The target is a HAD family hydrolase from Halobacteria, or possibly one domain of it. The binder is a 63-residue miniprotein.

Target sequence: MDSRPSTILFDLDGTLCTYDRPGSAVLSAAFDRLGIDPCFSMHQFHDRYVELLPDCADGFELYERTFAALLEDHGGDPDLAADLTRAFYDERDPGDLEAIEGAESVLPSLATEYRLGLVTNGHPELQRRKLRAIGLSDAFETVVFAGYETAPKPDPEPFDRALSAIDATPDEAVYVGNRPAIDVAGARAAGVRAAWLATGDRRPEPRPDYVLESIRDLERPPW

Starting binder: MTDKQLEKSVGIVYKKFKGTGASYDQIERYIRKLFIPEDADLVYEVIKPVMYREEKKRKRRRR

Here is the predicted structure of the unmutated complex.
């Protein structure tokens, strides 16, 4: 029998914010800009990109070499790699960060019934900029930048820090995150129930206490 | 990026920085120079605990 928690702790990246144009859409747009029929996917890009990563000094070189190899492998013109790289960069807007669908409406509602905190492995300055960008700068009673103030997730320390700041015990809290090996593992190591925001993983390891298909599921929490 | 691609990316970054004494800031700058923002966020999130465990292992050996 699960007692109703008083506190909800959240991850940020992939849980409350995301980028509005996935890499596949950016790649498709880059092909369109050059008038080239798409001949490889973002998945194939990532596979090849990782192989070339150790050999490259900067992102433009890495992208260009990856595109050249993929164009050659898939019947395209590798001489277009530089143009494709520039088109890809031009299609990627640095300000594309947005709130995950539902986050901006659900969090204020939850704040009327729960104490809210944030635990993130991200850099303090960057994460604060992200929170400002999605309108959630003031949504949390505590924000823990794990790896800077504490050990990083999945160590239990950042969860313990957040709980102490809110004056809650682990069994009074639930952590909402999207990466099983970091978020679910960390919460469970701290004795905090884990709610996993499903991201296409078929069998999350370790297993969460709850599975969310959307942040909107928190309009009627499973606990 | 799939979990397998992410794991491989993290491994490459780990190999580059293990034993160098690099700070999280140095590692993050390297990652952000090479990866698009969404991929950089993922790689950085995962590399931190990997580098933390390496630092703890090094401290144990120096005892």
């Amino acid at each position: 029998m699960d007692s109703r928690p008083s506190t909800i702790l959240f991850d940020l990246d992939g849980t409350l914010c995301t980028y509005d144009r996935p890499g596949s859409a950016v790649l498709s747009a880059a092909f369109d800009r050059l008038g080239i029929d798409p001949c490889f996917s973002m998945h194939q890009f990532h596979d090849r990109y990782v192989e070339l990563l150790p050999d490259c000094a900067d992102g433009f070189e890495l992208y260009e070499r990856t595109f050249a190899a993929l164009l050659e492998d898939h019947g395209g013109d590798p001489d277009l790699a530089a143009d494709l790289t520039r088109a890809f960069y031009d299609e990627r807007d640095p300000g594309d960060l947005e709130a995950i669908e539902g986050a901006e409406s659900v969090l204020p509602s939850l704040a009327t019934e729960y104490r809210l905190g944030l635990v993130t492995n991200g850099h303090p300055e960057l994460q604060r900029r992200k929170l400002r960008a999605i309108g959630l700068s003031d949504a949390f009673e505590t924000v823990v930048f794990a790896g800077y103030e504490t050990a990083p997730k999945p160590d239990p320390e950042p969860f313990d820090r957040a709980l102490s700041a809110i004056d809650a015990t682990p069994d009074e809290a639930v952590y909402v995150g999207n990466r099983p090996a970091i978020d679910v593992a960390g919460a469970r190591a701290a004795g905090v129930r884990a709610a996993w925001l499903a991201t296409g993983d078929r069998r999350p390891e370790p297993r969460p206490d709850y599975v969310l298909e959307s942040i909107r599921d928190l309009e009627r929490p499973p606990w | 990026m799939t979990d397998k691609q992410l794991e491989k990316s993290v491994g490459i970054v780990y190999k580059k920085f293990k034993g160098t004494g690099a700070s999280y800031d140095q590692i993050e700058r390297y990652i952000r120079k090479l990866f698009i923002p969404e991929d950089a966020d993922l790689v950085y999130e995962v590399i931190k605990p990997v580098m933390y465990r390496e630092e703890k292992k090094r401290k144990r050996r120096r005892r």

One side of the target's site is helical, presenting His43, His46, Tyr49, Val50, Leu53 and Tyr63. The other includes Asn121, a loop running from Gly147 to Asp155, and charged residues such as Asp11, Asp13 and Asp183.

All structures here are modeled, so read every effect on binding as a prediction, not a measurement. Each mutant is made from, and compared with, the best design so far, called the template. Mutated positions belong to the binder, and the partners they contact belong to the target.

## Mutant 1: Tyr52→His

Tyr52, in the binder's third helix, rests against Ala151 and Pro152. What happens with a smaller ring, Tyr52→His?

Prediction: The two designs are about level, and the template stays. Histidine reaches the same residues, so either flat ring seems able to cover this patch.

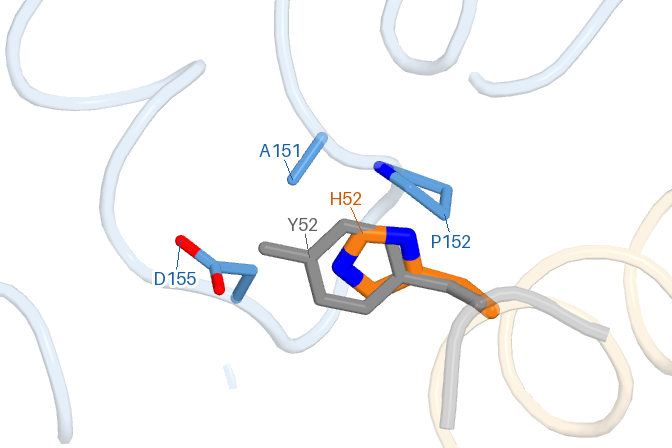
Tyr52→His near Ala151, Pro152 and Asp155, with the old side chain gray, the new one orange and target residues blue. These views use one predicted model apiece and draw its polar contacts as dashes; the discussion ignores those that don't recur across predictions.

## Mutant 2: Lys48→Glu

Lys48, also in helix 3, hydrogen-bonds to the backbone of Asn121 and Ala146 and lies against Asn121, Gly147, Tyr148 and Pro152. How does the charge reversal Lys48→Glu fare?

Prediction: It gives a predicted loss and is dropped. Glutamate retains only the Pro152 contact, and the binder's Tyr24 leaves the target's Gly147. A carboxylate is probably ill suited to a niche of backbone carbonyls and nonpolar surfaces.

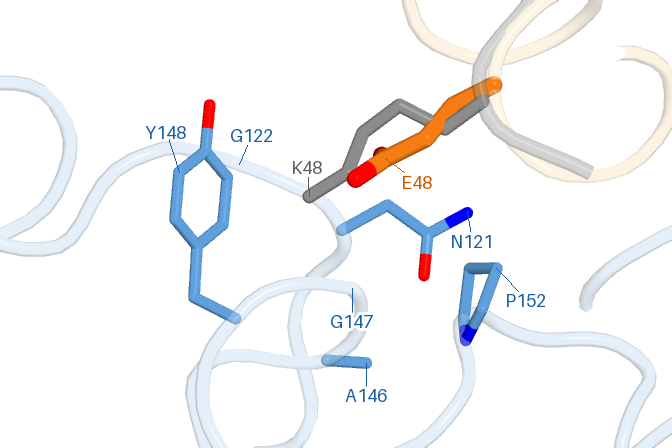
Lys48→Glu with target residues Asn121, Ala146, Gly147, Tyr148 and Pro152.

## Mutant 3: Thr2→Asp/Ile36→Leu/Tyr44→Phe

Thr2, near the amino terminus, grazes His43. Ile36, in the loop before helix 3, contacts Tyr63 and Phe88, and its backbone hydrogen-bonds to Tyr63. Tyr44, in helix 3, hydrogen-bonds to Tyr148. What comes of Thr2→Asp/Ile36→Leu/Tyr44→Phe?

Prediction: The mutant is superior by the score and becomes the template. Asp2 hydrogen-bonds to His43, Leu36 sits against Phe88 and Arg92, and Phe44, lacking the hydroxyl, only brushes Asn121 and Tyr148. The new bond to His43 may help, but the credit cannot be divided among the three mutations.

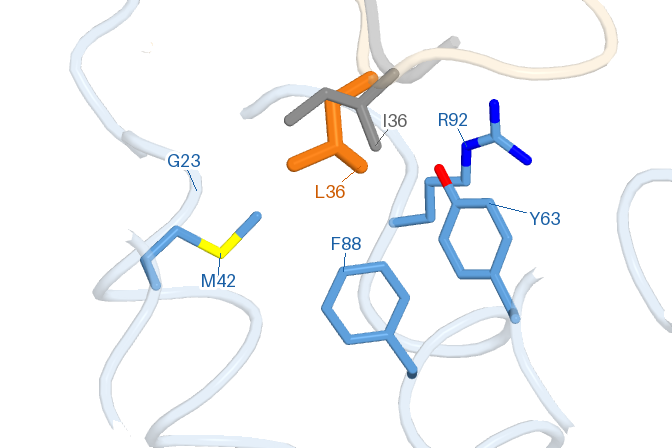
Ile36→Leu with target residues Tyr63, Phe88 and Arg92.

## Mutant 4: Asp3→Thr/Glu45→Met

Asp3, in helix 1, forms a salt bridge with Arg179. Glu45, in helix 3, forms one with Lys153 and has a backbone hydrogen bond to Asn121, but lies near the like charges of Asp11 and Asp183. What is the effect of removing both acids with Asp3→Thr/Glu45→Met?

Prediction: The result is a predicted loss, so both acids stay. Thr3 has no lasting partner, while Met45 keeps the backbone bond and leans on Arg179 and Ile182. The lost salt bridges may outweigh the relief from repulsion, though either mutation could be responsible.

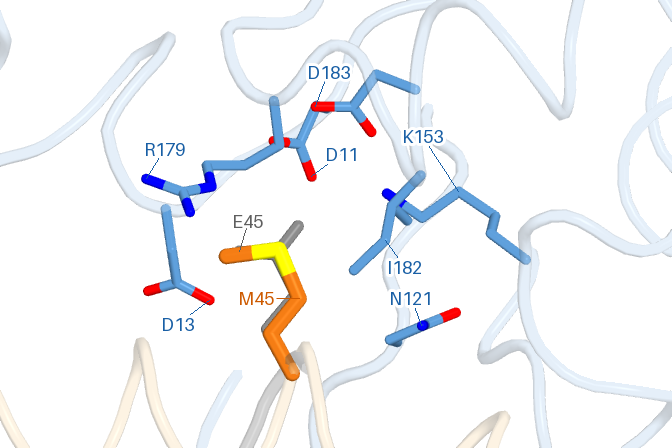
Glu45→Met with target residues Asp11, Lys153, Arg179, Ile182 and Asp183.

## Mutant 5: Gln5→Asn/Arg32→Gln/Pro49→Val

Gln5, in helix 1, hydrogen-bonds to Asp47 and the His43 backbone and rests on His46. Arg32, in helix 2, skims Arg92 and Leu126. Pro49, in helix 3, lies along Pro152, Lys153 and Pro154. Where does Gln5→Asn/Arg32→Gln/Pro49→Val land?

Prediction: It is inferior by the score and is set aside. The shorter Asn5 keeps Asp47 and His46 and touches Val50, but loses the bond to His43. Gln32 only skims Leu126, Val49 holds just Pro154, and the binder's Glu45 loses its backbone bond to the target's Asn121. Poorer fit at binder position 5 or 49 is a plausible cause.

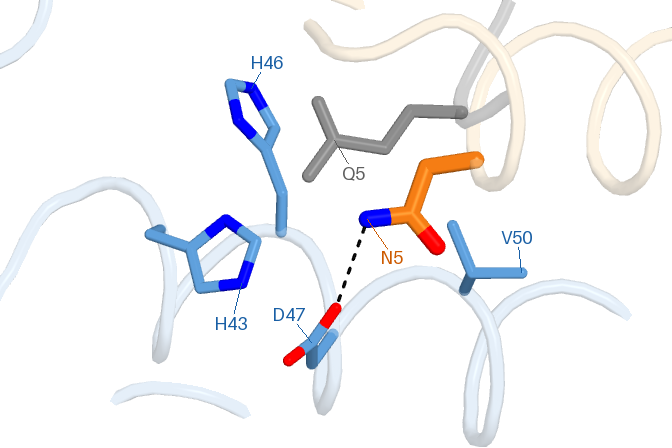
Gln5→Asn with target residues His43, His46, Asp47 and Val50.

## Mutant 6: Leu34→Glu/Pro49→Ala

Leu34 ends helix 2, lying against Asp58 while its backbone hydrogen-bonds to Tyr49 and Tyr63. Pro49 still covers Pro152, Lys153 and Pro154. What does Leu34→Glu/Pro49→Ala do?

Prediction: This pair brings a predicted loss and is not kept, despite a new salt bridge from the binder's Lys56 to the target's Asp155. Glu34 contacts Leu53 and Asp58 but loses the bond to Tyr49, and Ala49 hardly reaches the target. An acid beside Asp58, thinner packing on the proline-rich loop, or both could explain it.

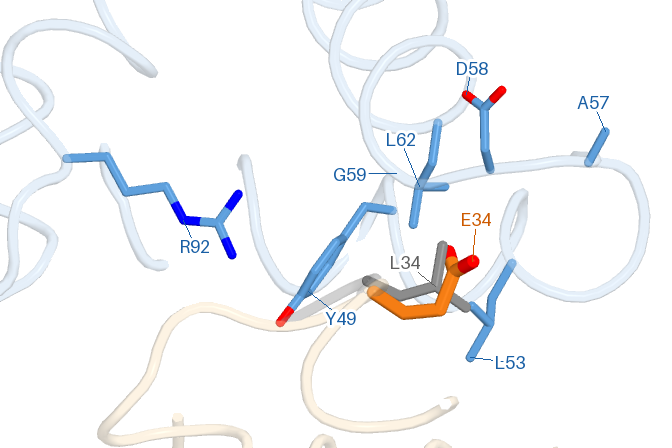
Leu34→Glu with target residues Tyr49, Leu53, Asp58 and Leu62.

## Mutant 7: Lys48→Leu

Lys48 bonds to the backbone of Asn121 and Ala146 and contacts Asn121, Tyr148 and Pro152. How does a nonpolar replacement, Lys48→Leu, compare?

Prediction: Leucine delivers a predicted gain and enters the template. It gives up the hydrogen bonds and touches only Asn121, while the binder's Phe44 settles against the target's Tyr148. The contacts do not fully explain this. Perhaps the niche favors an uncharged group, because lysine's bonds do not repay the cost of shedding water.

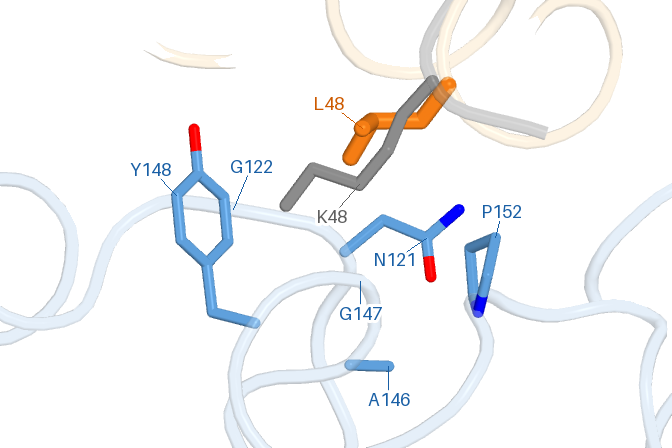
Lys48→Leu with target residues Asn121, Ala146, Tyr148 and Pro152.

## Mutant 8: Asp39→Gln

Asp39, early in helix 3, hydrogen-bonds to His46. Does the longer, neutral side chain of Asp39→Gln make a difference?

Prediction: The score is essentially unchanged, and aspartate stays. Gln39 makes only glancing contact with His46, which suggests that this hydrogen bond contributes little.

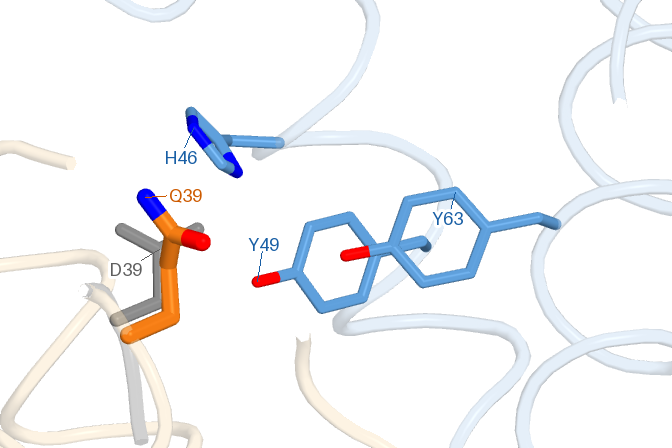
Asp39→Gln with target residues His46, Tyr49 and Tyr63.

## Mutant 9: Leu34→Phe

In the current template, Leu34 contacts Leu53, Asp58 and Leu62, with a backbone bond to Tyr63. What follows from adding bulk through Leu34→Phe?

Prediction: It is a draw, leaving the template as it is. The ring keeps those contacts and spreads over Ala57 and Gly59. This surface apparently has room for a larger group without rewarding it.

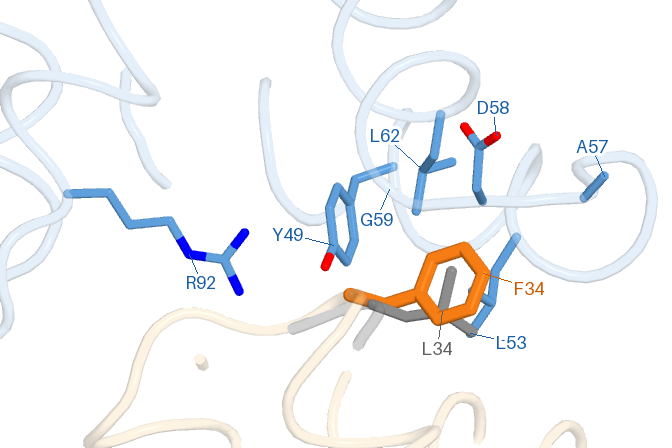
Leu34→Phe with target residues Leu53, Ala57, Asp58, Gly59 and Leu62.

## Mutant 10: Phe35→Gly/Leu48→Lys

Phe35, in the loop between helices 2 and 3, lies against Tyr49 and Leu53, and Leu48 touches Asn121. What results from Phe35→Gly/Leu48→Lys?

Prediction: A large predicted loss rules this mutant out. Gly35 scarcely touches Tyr49 and Tyr63. Lys48 regains its bonds to the target backbone, but the binder's Phe44 leaves Tyr148 and its Asp41 leaves Tyr19. Restoring lysine undoes the gain of mutant 7, and glycine probably adds to the cost by uncovering a hydrophobic patch and loosening the loop.

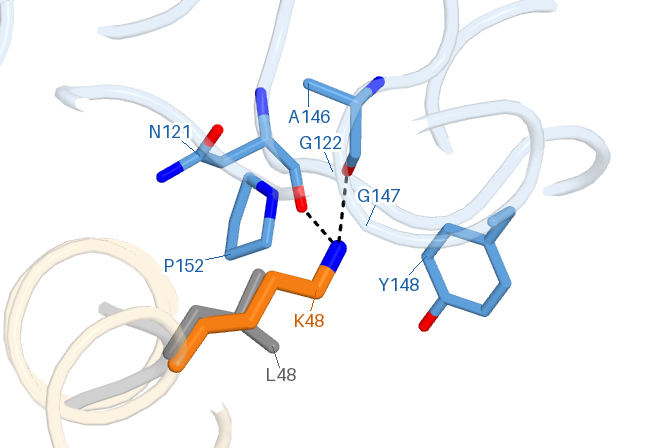
Leu48→Lys with target residues Asn121, Ala146, Gly147, Tyr148 and Pro152.

## Mutant 11: Phe35→Ile/Asp39→Glu

Phe35 covers Tyr49 and Leu53, and Asp39 bonds to His46. How does the target respond to Phe35→Ile/Asp39→Glu?

Prediction: There is no appreciable change, and neither mutation is carried forward. Ile35 holds Leu53 but not Tyr49, while Glu39 both bonds to His46 and rests against it. Nearby, the binder's Leu34 and Leu36 pick up the target's Cys56 and Tyr89, respectively. An aromatic ring seems unnecessary at position 35, though the two mutations could offset each other.

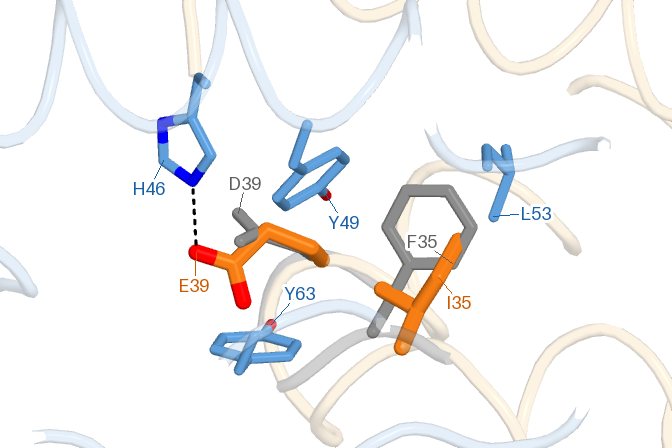
Phe35→Ile/Asp39→Glu with target residues His46, Tyr49, Leu53 and Tyr63.

## Mutant 12: Lys8→Arg

Lys8, in helix 1, lies across Val50. Does the choice of basic residue matter, as in Lys8→Arg?

Prediction: The designs score about alike, so lysine remains. Arginine also lies across Val50, a contact that likely uses the hydrocarbon stem both side chains offer.

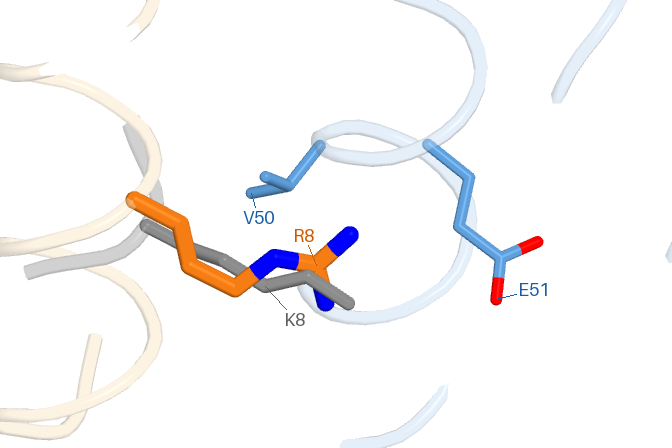
Lys8→Arg with target residues Val50 and Glu51.

## Mutant 13: Leu34→Arg/Glu45→Gln

Leu34 contacts Leu53, Asp58 and Leu62 and bonds through its backbone to Tyr63. Glu45 sits near the acidic Asp11 and Asp183. What does the shift toward positive charge in Leu34→Arg/Glu45→Gln produce?

Prediction: The mutant roughly ties with the template, which is retained. Arg34 preserves leucine's contacts and adds a hydrogen bond to the Ala57 backbone. Gln45 removes the like-charge pairing and makes a backbone bond to Asn121, while the binder's Asp41 loses packing against the target's Tyr19. Arginine's long stem may stand in for leucine, but the contacts do not explain why the added bonds bring no benefit.

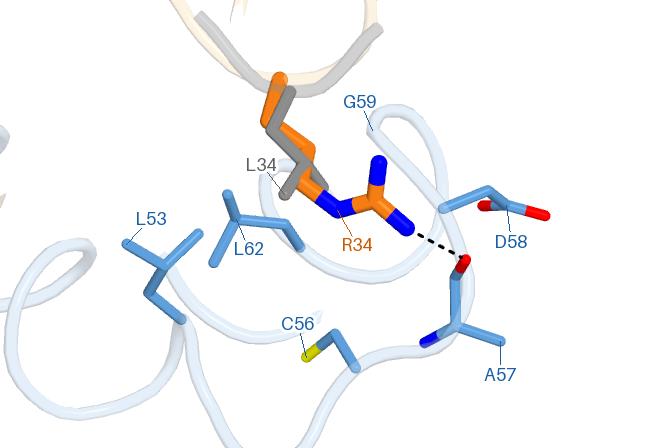
Leu34→Arg with target residues Leu53, Ala57, Asp58 and Leu62.

## Mutant 14: Ser9→Ala/Phe35→Met

Ser9, in helix 1, just brushes Val50, and Phe35 covers Tyr49 and Leu53. What is the outcome of Ser9→Ala/Phe35→Met?

Prediction: Superior by the score, this mutant takes over as the template. Ala9 sits against Val50, and Met35 keeps both of phenylalanine's partners. The binder's Leu34 reaches the target's Cys56, and its Leu36 backbone and Asp39 both engage the target's Tyr49. Alanine suits a helix facing valine, and flexible methionine may let the loop settle closer, but neither is tested alone.

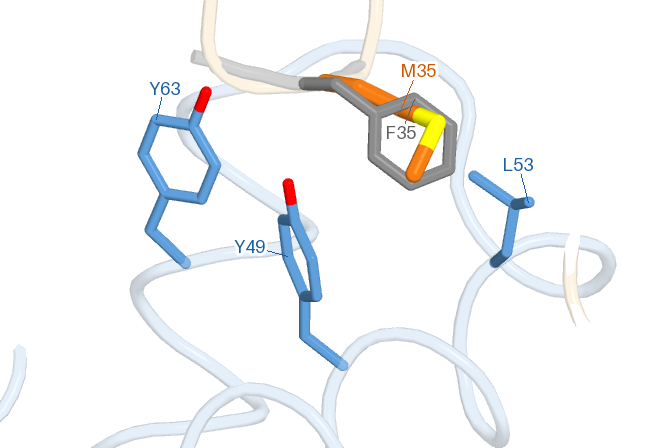
Phe35→Met with target residues Tyr49, Leu53 and Tyr63.

## Mutant 15: Lys33→Leu/Leu48→Asp

Lys33, in helix 2, rests on Asp58 and shares a backbone-to-backbone hydrogen bond with Gly59. Leu48 now contacts Asn121 and Pro152. How does Lys33→Leu/Leu48→Asp perform?

Prediction: It is far inferior by the score and is discarded. Leu33 keeps lysine's contacts, whereas Asp48 finds no stable partner. The binder's Phe44 leaves the target's Tyr148, and its Glu45 loses the bond to Asn121 while gaining a salt bridge to Arg179. Given mutant 2, the acid at position 48 is the likelier cause, although removing a positive charge beside Asp58 may contribute.

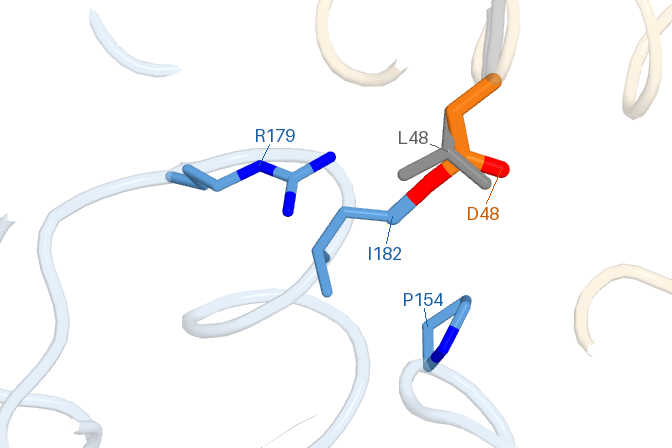
Leu48→Asp with target residues Pro154, Arg179 and Ile182, the old binder laid onto the new pose.

## The resulting design

The best design overall is mutant 14, which carries Thr2→Asp/Ser9→Ala/Phe35→Met/Ile36→Leu/Tyr44→Phe/Lys48→Leu. It is far superior to the starting binder by the score, and its interface is modeled with confidence.

Final binder: MDDKQLEKAVGIVYKKFKGTGASYDQIERYIRKLMLPEDADLVFEVILPVMYREEKKRKRRRR

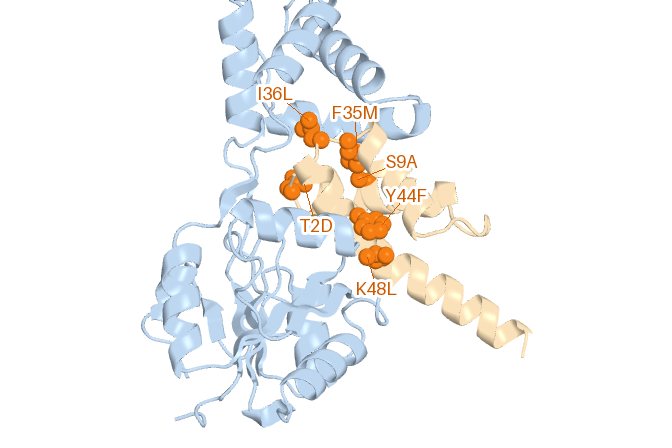
The whole final complex, with the target pale blue, the binder pale orange and side chains that differ from the start as orange spheres.

## What the target wants

On the helical side, the predictions favor nonpolar cover for the target's Tyr49, Val50, Leu53, Tyr63 and Phe88, supplied by the binder's Ala9, Ile12, Leu34, Met35 and Leu36. Position 35 appears to need a sizable hydrophobic side chain, while position 34 accommodates leucine, phenylalanine or arginine. The binder's Asp2 and Gln5 provide hydrogen bonds around the target's His43 and Asp47. Positions 8 and 39 tolerate the similar residues tried.

On the other side, the clearest predicted preference is at binder position 48, beside the target's Asn121 and Pro152: leucine over lysine, and no acid. The favored design also places Phe44 against the target's Tyr148, and Pro49 and a ring at position 52 against its proline-rich loop.

The predictions argue against glycine at binder position 35 and, more tentatively, against an acid at 34, shortening Gln5, replacing Pro49, or removing the acids at 3 and 45 together, since these changes appear only in combinations. Extra hydrogen bonds or contacts alone do not reliably bring a predicted gain.